An aspartate on a loop of the bacterial ribonuclease VapC offers a binder both a negative charge and backbone groups for hydrogen bonding. The rest of the site on this target spreads over strands, helices and other loops.

Target sequence: MIVLDTHAWIWWLSDPDQLSRPARTYIDNVLSESAPVYISSISTWEVAMLVEKGRLELTIDVEDWLAHSEAIDAIEFIPVSNHLALRSVQLPGPFHPDPADRLIVATARYLGLPLITRDSKMHDYPHVQTIW

Starting binder, 86 residues: MSAVLFAGPNETRAVRELFKRHAATKERLLEQSLRDMEANEGDPEAQAAIRANHARQFRVALAATERLVRRTRARDRRRGIPPGSD

A model of the two together, with the target as the first chain:
Amino acid sequence: MIVLDTHAWIWWLSDPDQLSRPARTYIDNVLSESAPVYISSISTWEVAMLVEKGRLELTIDVEDWLAHSEAIDAIEFIPVSNHLALRSVQLPGPFHPDPADRLIVATARYLGLPLITRDSKMHDYPHVQTIW
Amino acid sequence: MSAVLFAGPNETRAVRELFKRHAATKERLLEQSLRDMEANEGDPEAQAAIRANHARQFRVALAATERLVRRTRARDRRRGIPPGSD
């Protein structure tokens, strides 16, 4: 089982050559075992915001892109519960203040799973296992 | 690729219903796992067992859905039911 950050999710579906070899190998192993790939619902919000702001260009409408992701059996979306929202503020040690990054990290910690991310701020955070 | 197996709206009504049932099953299993994880916060051994059980349930549900989809696609072809039909 694995958690993807927002960009890892976008790259996996739309531009897989941007994934590192370790990240791609890990995802492929998860799929071969018929295990879930977890994505926070905050990543859905981030994709929608990036498209709305013109910072992400998809070849199809964002609604259709999301529907495609929802049709992928391996993907499970983790809701932002009150518990996860609280834990995202209470992350141990110093960590970057961005709410979406904190919610994604809190989700990976809550699940006890590694996080696929290119983001150096997450790799430098000692309280989550990261893959890239 | 899993995306190919569940390719979306060009399926027959019977196959689309199987995808809908599978999505509801996944949601129910995940919701129960997340409730159990929250109830066992601070117990890493219990949480590891809950995650392993959810992964097992996920695999079982997927395998059952894949068998039904395969059988239904083959049946629809034999009966001449076109993809995308209501």
């Amino acid at each position: 089982m694995i958690v993807l950050d927002t960009h890892a999710w976008i790259w996996w579906l739309s531009d897989p050559d941007q994934l590192s070899r370790p990240a791609r190998t890990y995802i492929d192993n998860v799929l071969s075992e018929s295990a879930p790939v977890y994505i926070s619902s905050i990543s859905t919000w981030e994709v929608a915001m990036l498209v709305e702001k013109g910072r992400l260009e998809l070849t199809i409408d964002v609604e259709d892109w999301l529907a495609h992701s929802e049709a992928i059996d391996a993907i499970e979306f983790i809701p932002v519960s009150n518990h996860l929202a609280l834990r995202s503020v209470q992350l141990p040690g110093p960590f970057h203040p961005d709410p979406a990054d904190r919610l994604i990290v809190a989700t990976a910690r809550y699940l006890g799973l590694p996080l696929i991310t290119r983001d150096s701020k997450m790799h430098d955070y000692p309280h989550v296992q990261t893959i890239w | 690729m899993s995306a190919v197996l569940f390719a979306g709206p060009n399926e027959t009504r019977a196959v689309r219903e199987l995808f809908k049932r599978h999505a509801a099953t996944k949601e129910r299993l995940l919701e129960q796992s997340l409730r159990d994880m929250e109830a066992n916060e601070g117990d890493p051994e219990a949480q590891a067992a809950i995650r392993a059980n959810h992964a097992r349930q996920f695999r079982v549900a997927l395998a059952a859905t894949e068998r039904l989809v395969r059988r239904t696609r083959a049946r629809d072809r034999r009966r001449g039911i076109p993809p995308g039909s209501d």

That aspartate is the target's Asp73, and the minibinder meets the site mainly through two helices. All structures and outcomes here are computed predictions, plausible but untested by experiment. Each trial makes one swap in the baseline, the best binder so far.

## Position 26

What does glutamate do in place of Lys26, on the binder's first helix? It is predicted to be severely damaging. The lysine rests against target Asp73 and hydrogen-bonds to the backbone there and at Ile75. The variant has no reliable placement, probably because glutamate cannot donate those bonds and repels the aspartate.

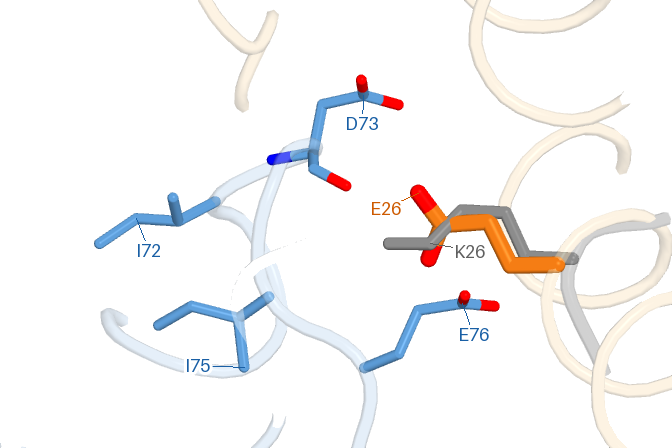
Glutamate (orange) in place of Lys26 (gray), laid onto the baseline pose, with target Asp73 and Ile75 in blue. Only one of the repeated predictions is pictured each time, with dashes for its possible hydrogen bonds; only those that persist from model to model count as bonds in the text.

## Position 58

Can methionine serve in place of Phe58, on the second helix? The swap is predicted to impair binding. The ring lies across target Ser34, Ala35, Pro36, Ala74 and Glu76. Methionine leaves the pose uncertain, and a flexible chain may cover this broad patch less well.

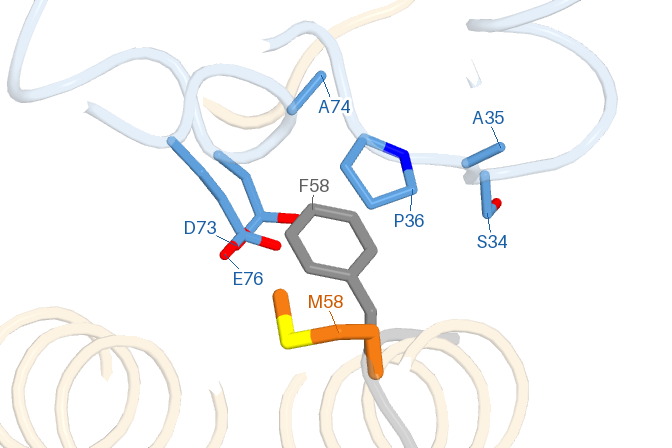
Methionine in place of Phe58, with target Pro36, Ala74 and Glu76.

## Position 54

What about methionine in place of His54, on the same helix? This is predicted to destabilize the complex greatly. Histidine leans on target Tyr38 and hydrogen-bonds to both it and target Glu76. No dependable pose emerges for methionine, which presumably cannot replace those bonds.

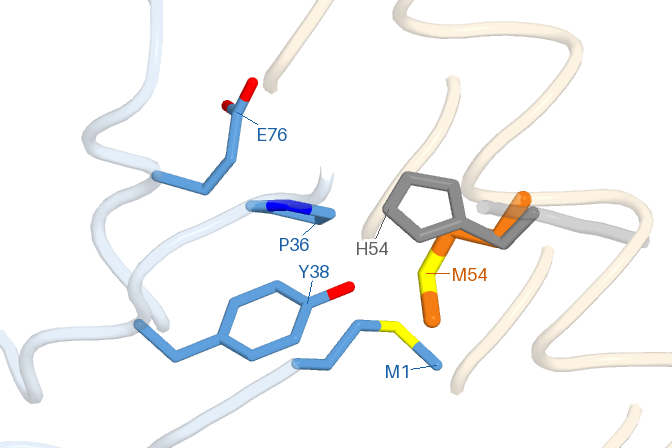
Methionine in place of His54, with target Tyr38 and Glu76.

## Position 62

Does isoleucine in place of Leu62, farther along that helix, matter? It is predicted to be harmful. Leucine touches target Ser34, while the variant's contacts are unresolved. Branching close to the backbone may suit the helix less well.

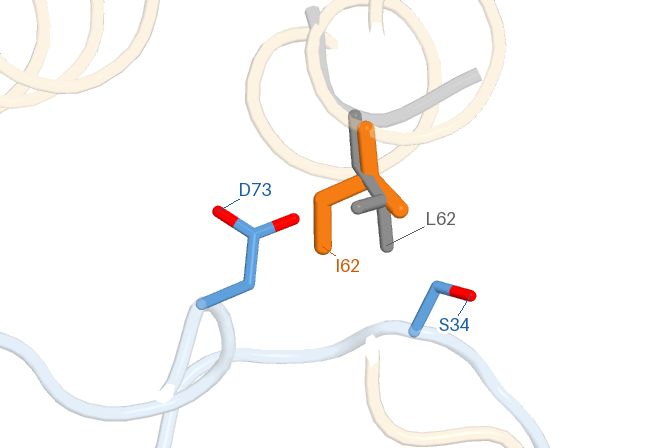
Isoleucine in place of Leu62, with target Ser34 and Asp73.

## Position 51

How does glutamate fare in place of Arg51, also on the second helix? It is predicted to impair binding sharply. Arginine lies against target Met1, Leu111, Gly112 and Leu113, donating a hydrogen bond to the Leu111 backbone. Glutamate is shorter and is no donor, which may explain why the variant finds no convincing pose.

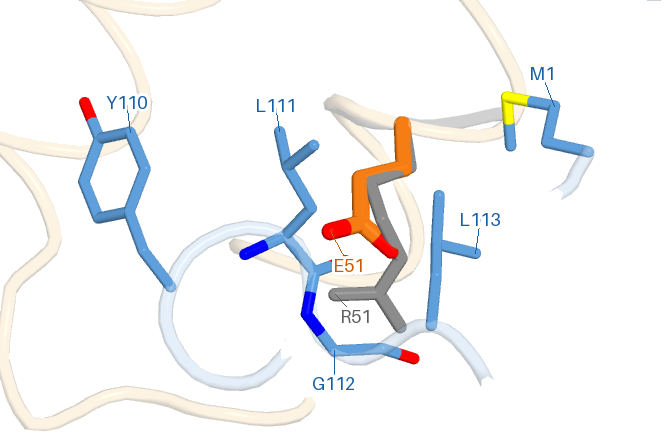
Glutamate in place of Arg51, laid onto the baseline pose, with target Met1 and Leu111.

## Position 54 again

Would valine work in place of His54? The prediction is that it is highly damaging. As with methionine, the binder cannot be placed reliably. Both nonpolar replacements suggest that histidine's hydrogen bonds to target Tyr38 and Glu76 matter, though its ring shape may count too.

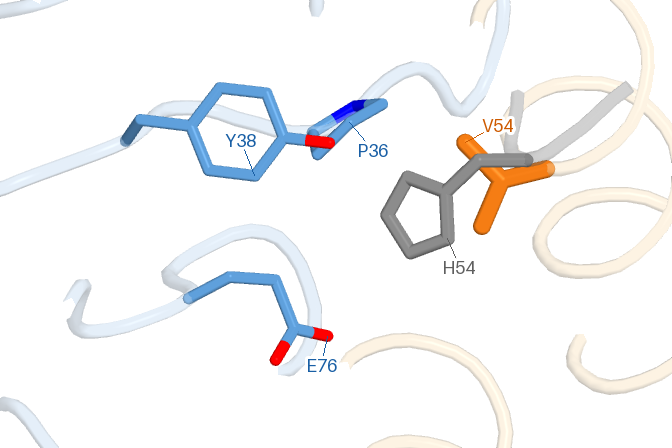
Valine in place of His54, with target Tyr38 and Glu76.

## Position 37

What follows from valine in place of Met37, on the first helix? The swap is predicted to be very harmful. Methionine reaches target Tyr110 and Leu111. With valine the pose is in doubt, perhaps because it is too short to span that gap.

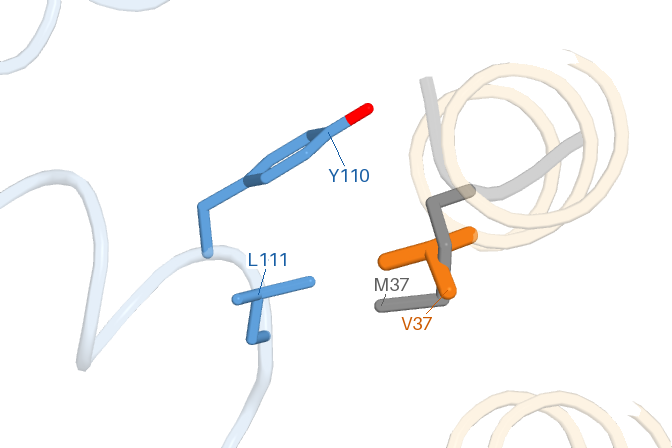
Valine in place of Met37, with target Tyr110 and Leu111.

## Position 37 again

And leucine in place of Met37? It is predicted to impair binding, though less than valine. The pose is again unsettled. Leucine's extra length may help, but target Tyr110 and Leu111 seem to prefer methionine's long, unbranched chain.

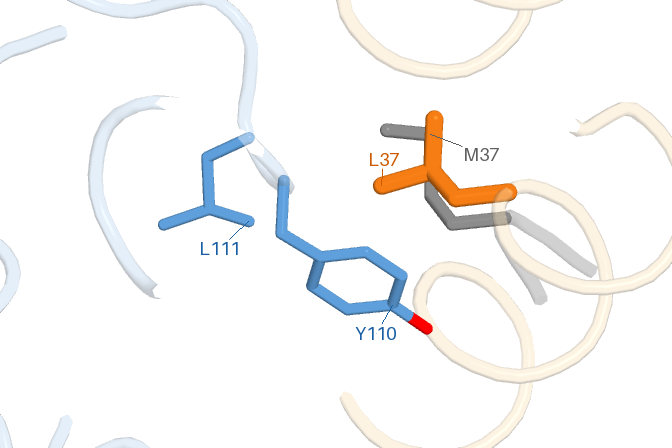
Leucine in place of Met37, with target Tyr110 and Leu111.

## Position 62 again

Does a polar side chain, asparagine in place of Leu62, suit the site? This swap is predicted to destabilize the complex. Leucine's contact with target Ser34 gives way to no well-defined arrangement, so polarity alone appears insufficient.

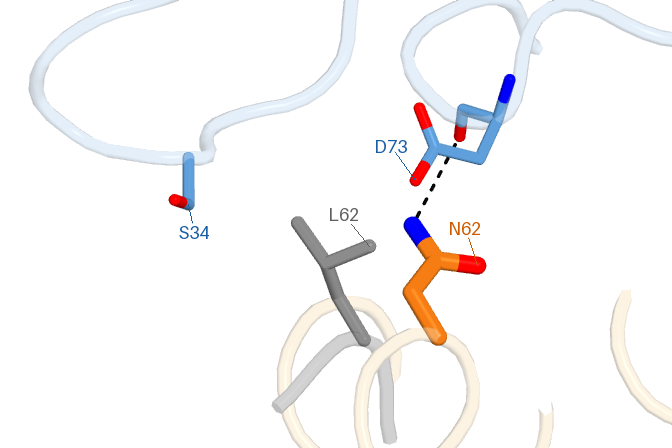
Asparagine in place of Leu62, with target Ser34 and Asp73.

## Position 2

What happens with aspartate in place of Ser2, in the binder's opening loop? It is predicted to be harmless, with essentially no change. Neither residue keeps a steady hold on the target, which likely explains the indifference. The starting design remains the baseline.

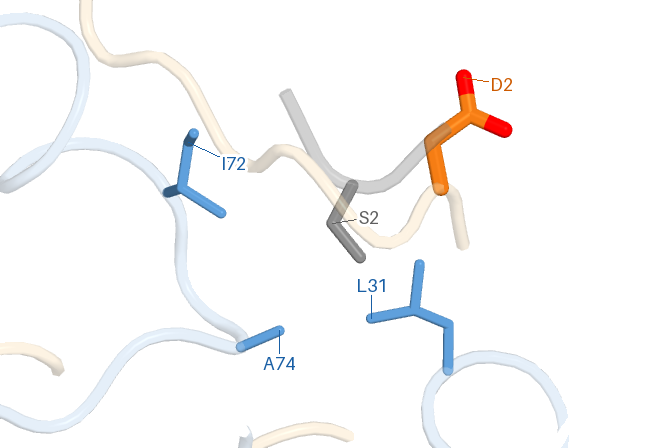
Aspartate in place of Ser2, with target Leu31, Ile72 and Ala74.

## Back to position 62

How about glutamine in place of Leu62? It is predicted to improve binding greatly, and it enters the baseline. Where leucine simply touches target Ser34, glutamine hydrogen-bonds to both Ser34 and Asp73. It is one carbon longer than asparagine, which plausibly lets its amide bridge the two loops. Elsewhere, binder Phe6 gains contact with target Ile72, and binder Ala7 forms a backbone-to-backbone hydrogen bond with target Ala71.

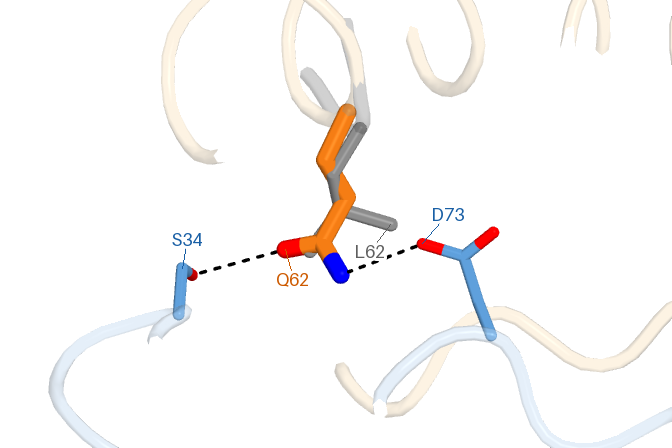
Glutamine in place of Leu62, with target Ser34 and Asp73.

## Position 58 again

Can leucine stand in place of Phe58? It is predicted to be strongly damaging. The ring's contacts around target Pro36 and Ala74 give way to an uncertain pose. Like methionine, leucine is hydrophobic but lacks the broad, flat face this patch seems to need.

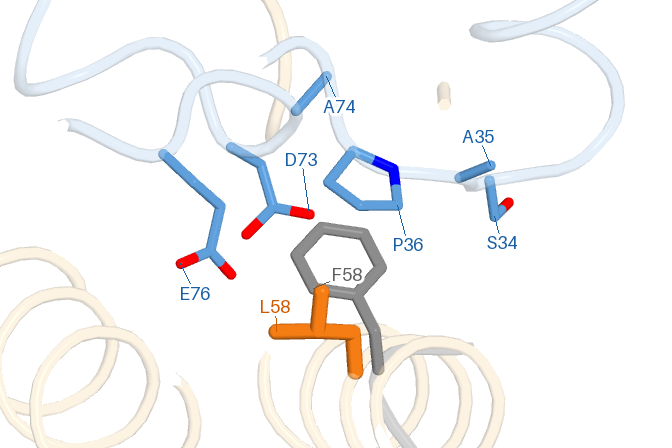
Leucine in place of Phe58, with target Pro36, Ala74 and Glu76.

## Position 34

What does aspartate do in place of Leu34, on the first helix? A large destabilization of the complex is predicted. Leucine nestles against target Ile78 and Pro79 while its backbone hydrogen-bonds to target Tyr110. The variant has no trustworthy pose, probably because burying a charge on this nonpolar surface is costly.

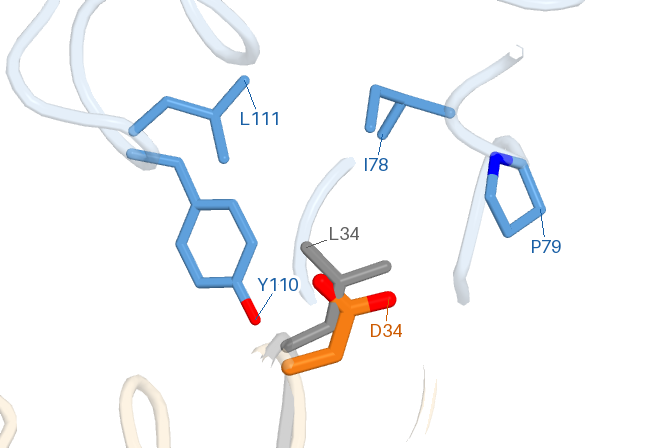
Aspartate in place of Leu34, laid onto the baseline pose, with target Ile78, Pro79 and Tyr110.

## Position 6

Does tyrosine in place of Phe6, in the opening loop, make a difference? It is predicted to be helpful and is carried forward. Phenylalanine sits against target His68, Ala71 and Ile72. Tyrosine keeps the latter two contacts and hydrogen-bonds to His68, so its hydroxyl is the likely source of the gain.

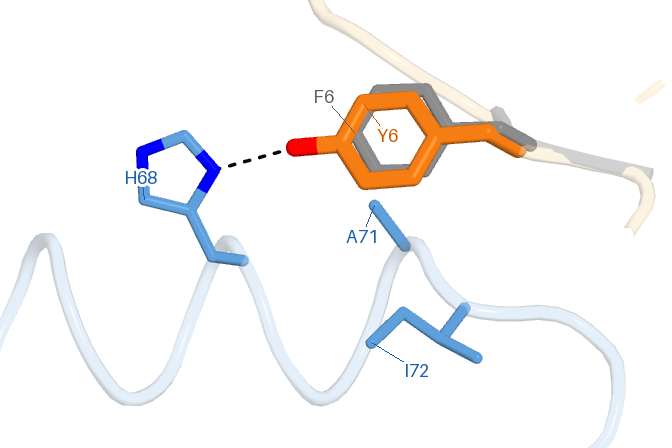
Tyrosine in place of Phe6, with target His68, Ala71 and Ile72.

## Back to position 58

How does arginine fare in place of Phe58? It is predicted to impair binding severely. Arginine forms salt bridges with target Asp73 and Glu76 and a hydrogen bond to the Asp73 backbone, but of the ring's packing it keeps only Glu76. Binder Leu30 and His54 also lose contacts with target Glu76, and binder Glu41 loses its hydrogen bond to target His83. The new charge pairs apparently cannot repay those losses.

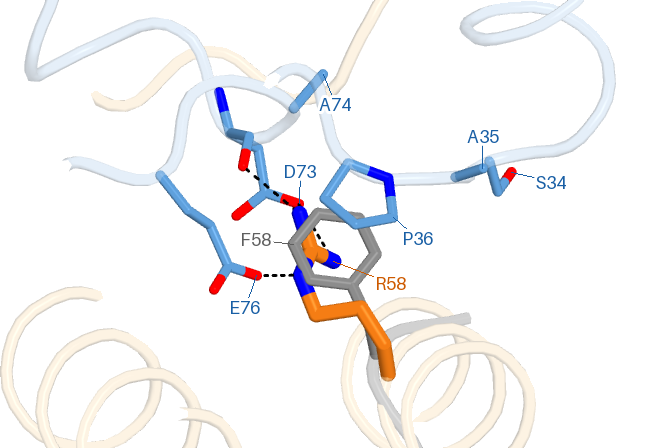
Arginine in place of Phe58, with target Pro36, Asp73 and Glu76.

## Position 30

What of methionine in place of Leu30, on the first helix? The swap is predicted to be very damaging. Both side chains touch target Glu76 and Ile78, although binder His54 stops leaning on target Tyr38. So small a change in contacts does not readily explain so large an effect.

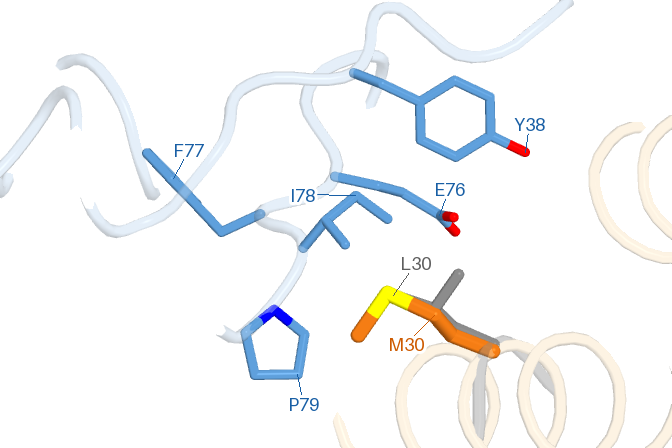
Methionine in place of Leu30, with target Tyr38, Glu76 and Ile78.

## Position 62 revisited

Would lysine serve in place of Gln62? It is predicted to destabilize the complex substantially. Glutamine hydrogen-bonds to target Ser34 and Asp73, whereas lysine only grazes them, and binder Arg51 slips from target Gly112 and Leu113. A positive charge seems a poor substitute for the bridging amide.

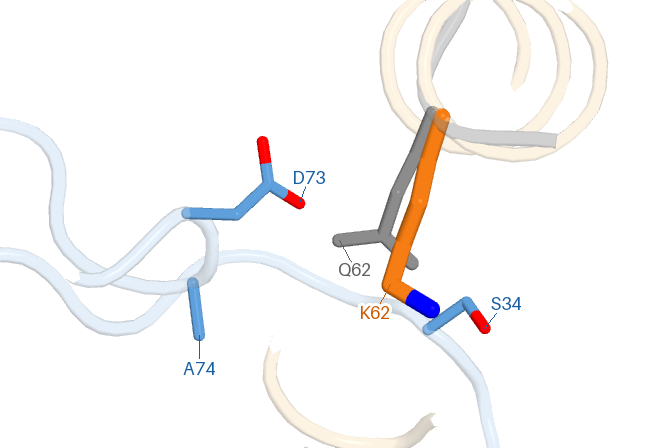
Lysine in place of Gln62, with target Ser34 and Asp73.

## Position 55

What comes of leucine in place of Ala55, on the second helix? It is predicted to be advantageous and joins the baseline. Alanine touches only target Met1, while leucine also reaches target Ala35, probably filling spare room. Binder Lys26 gains contact with target Glu76. Binder Arg51 again leaves target Gly112 and Leu113, suggesting that those contacts are dispensable.

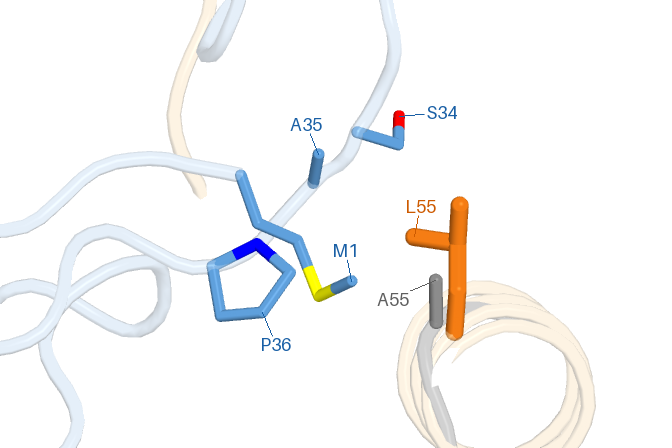
Leucine in place of Ala55, with target Met1 and Ala35.

## What the predictions favor

The best design carries Tyr6, Leu55 and Gln62, and is predicted to bind far better than the start.

Its sequence: MSAVLYAGPNETRAVRELFKRHAATKERLLEQSLRDMEANEGDPEAQAAIRANHLRQFRVAQAATERLVRRTRARDRRRGIPPGSD

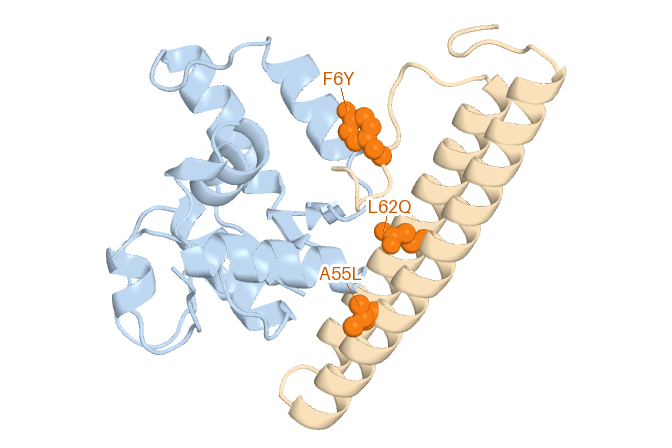
The whole final complex, with the target pale blue, the binder pale orange, and binder Tyr6, Leu55 and Gln62 as orange spheres.

The predictions favor a binder with precisely placed hydrogen bonds: Lys26 to the backbone of target Asp73, Gln62 between target Ser34 and Asp73, His54 to target Tyr38 and Glu76, Arg51 to the backbone of target Leu111, and Tyr6 to target His68. Around these, they favor well-fitted nonpolar side chains on the binder: an aromatic ring at 58, methionine at 37, and leucines at 30, 34 and 55.

They argue against acidic residues at binder positions 26, 34 and 51, nonpolar replacements at 54, a shorter amide or a lysine at 62, and trading the ring at 58 for salt bridges. Even similar hydrophobic residues are predicted to be harmful at 30, 37 and 58, where this target appears to select for shape as well as chemistry.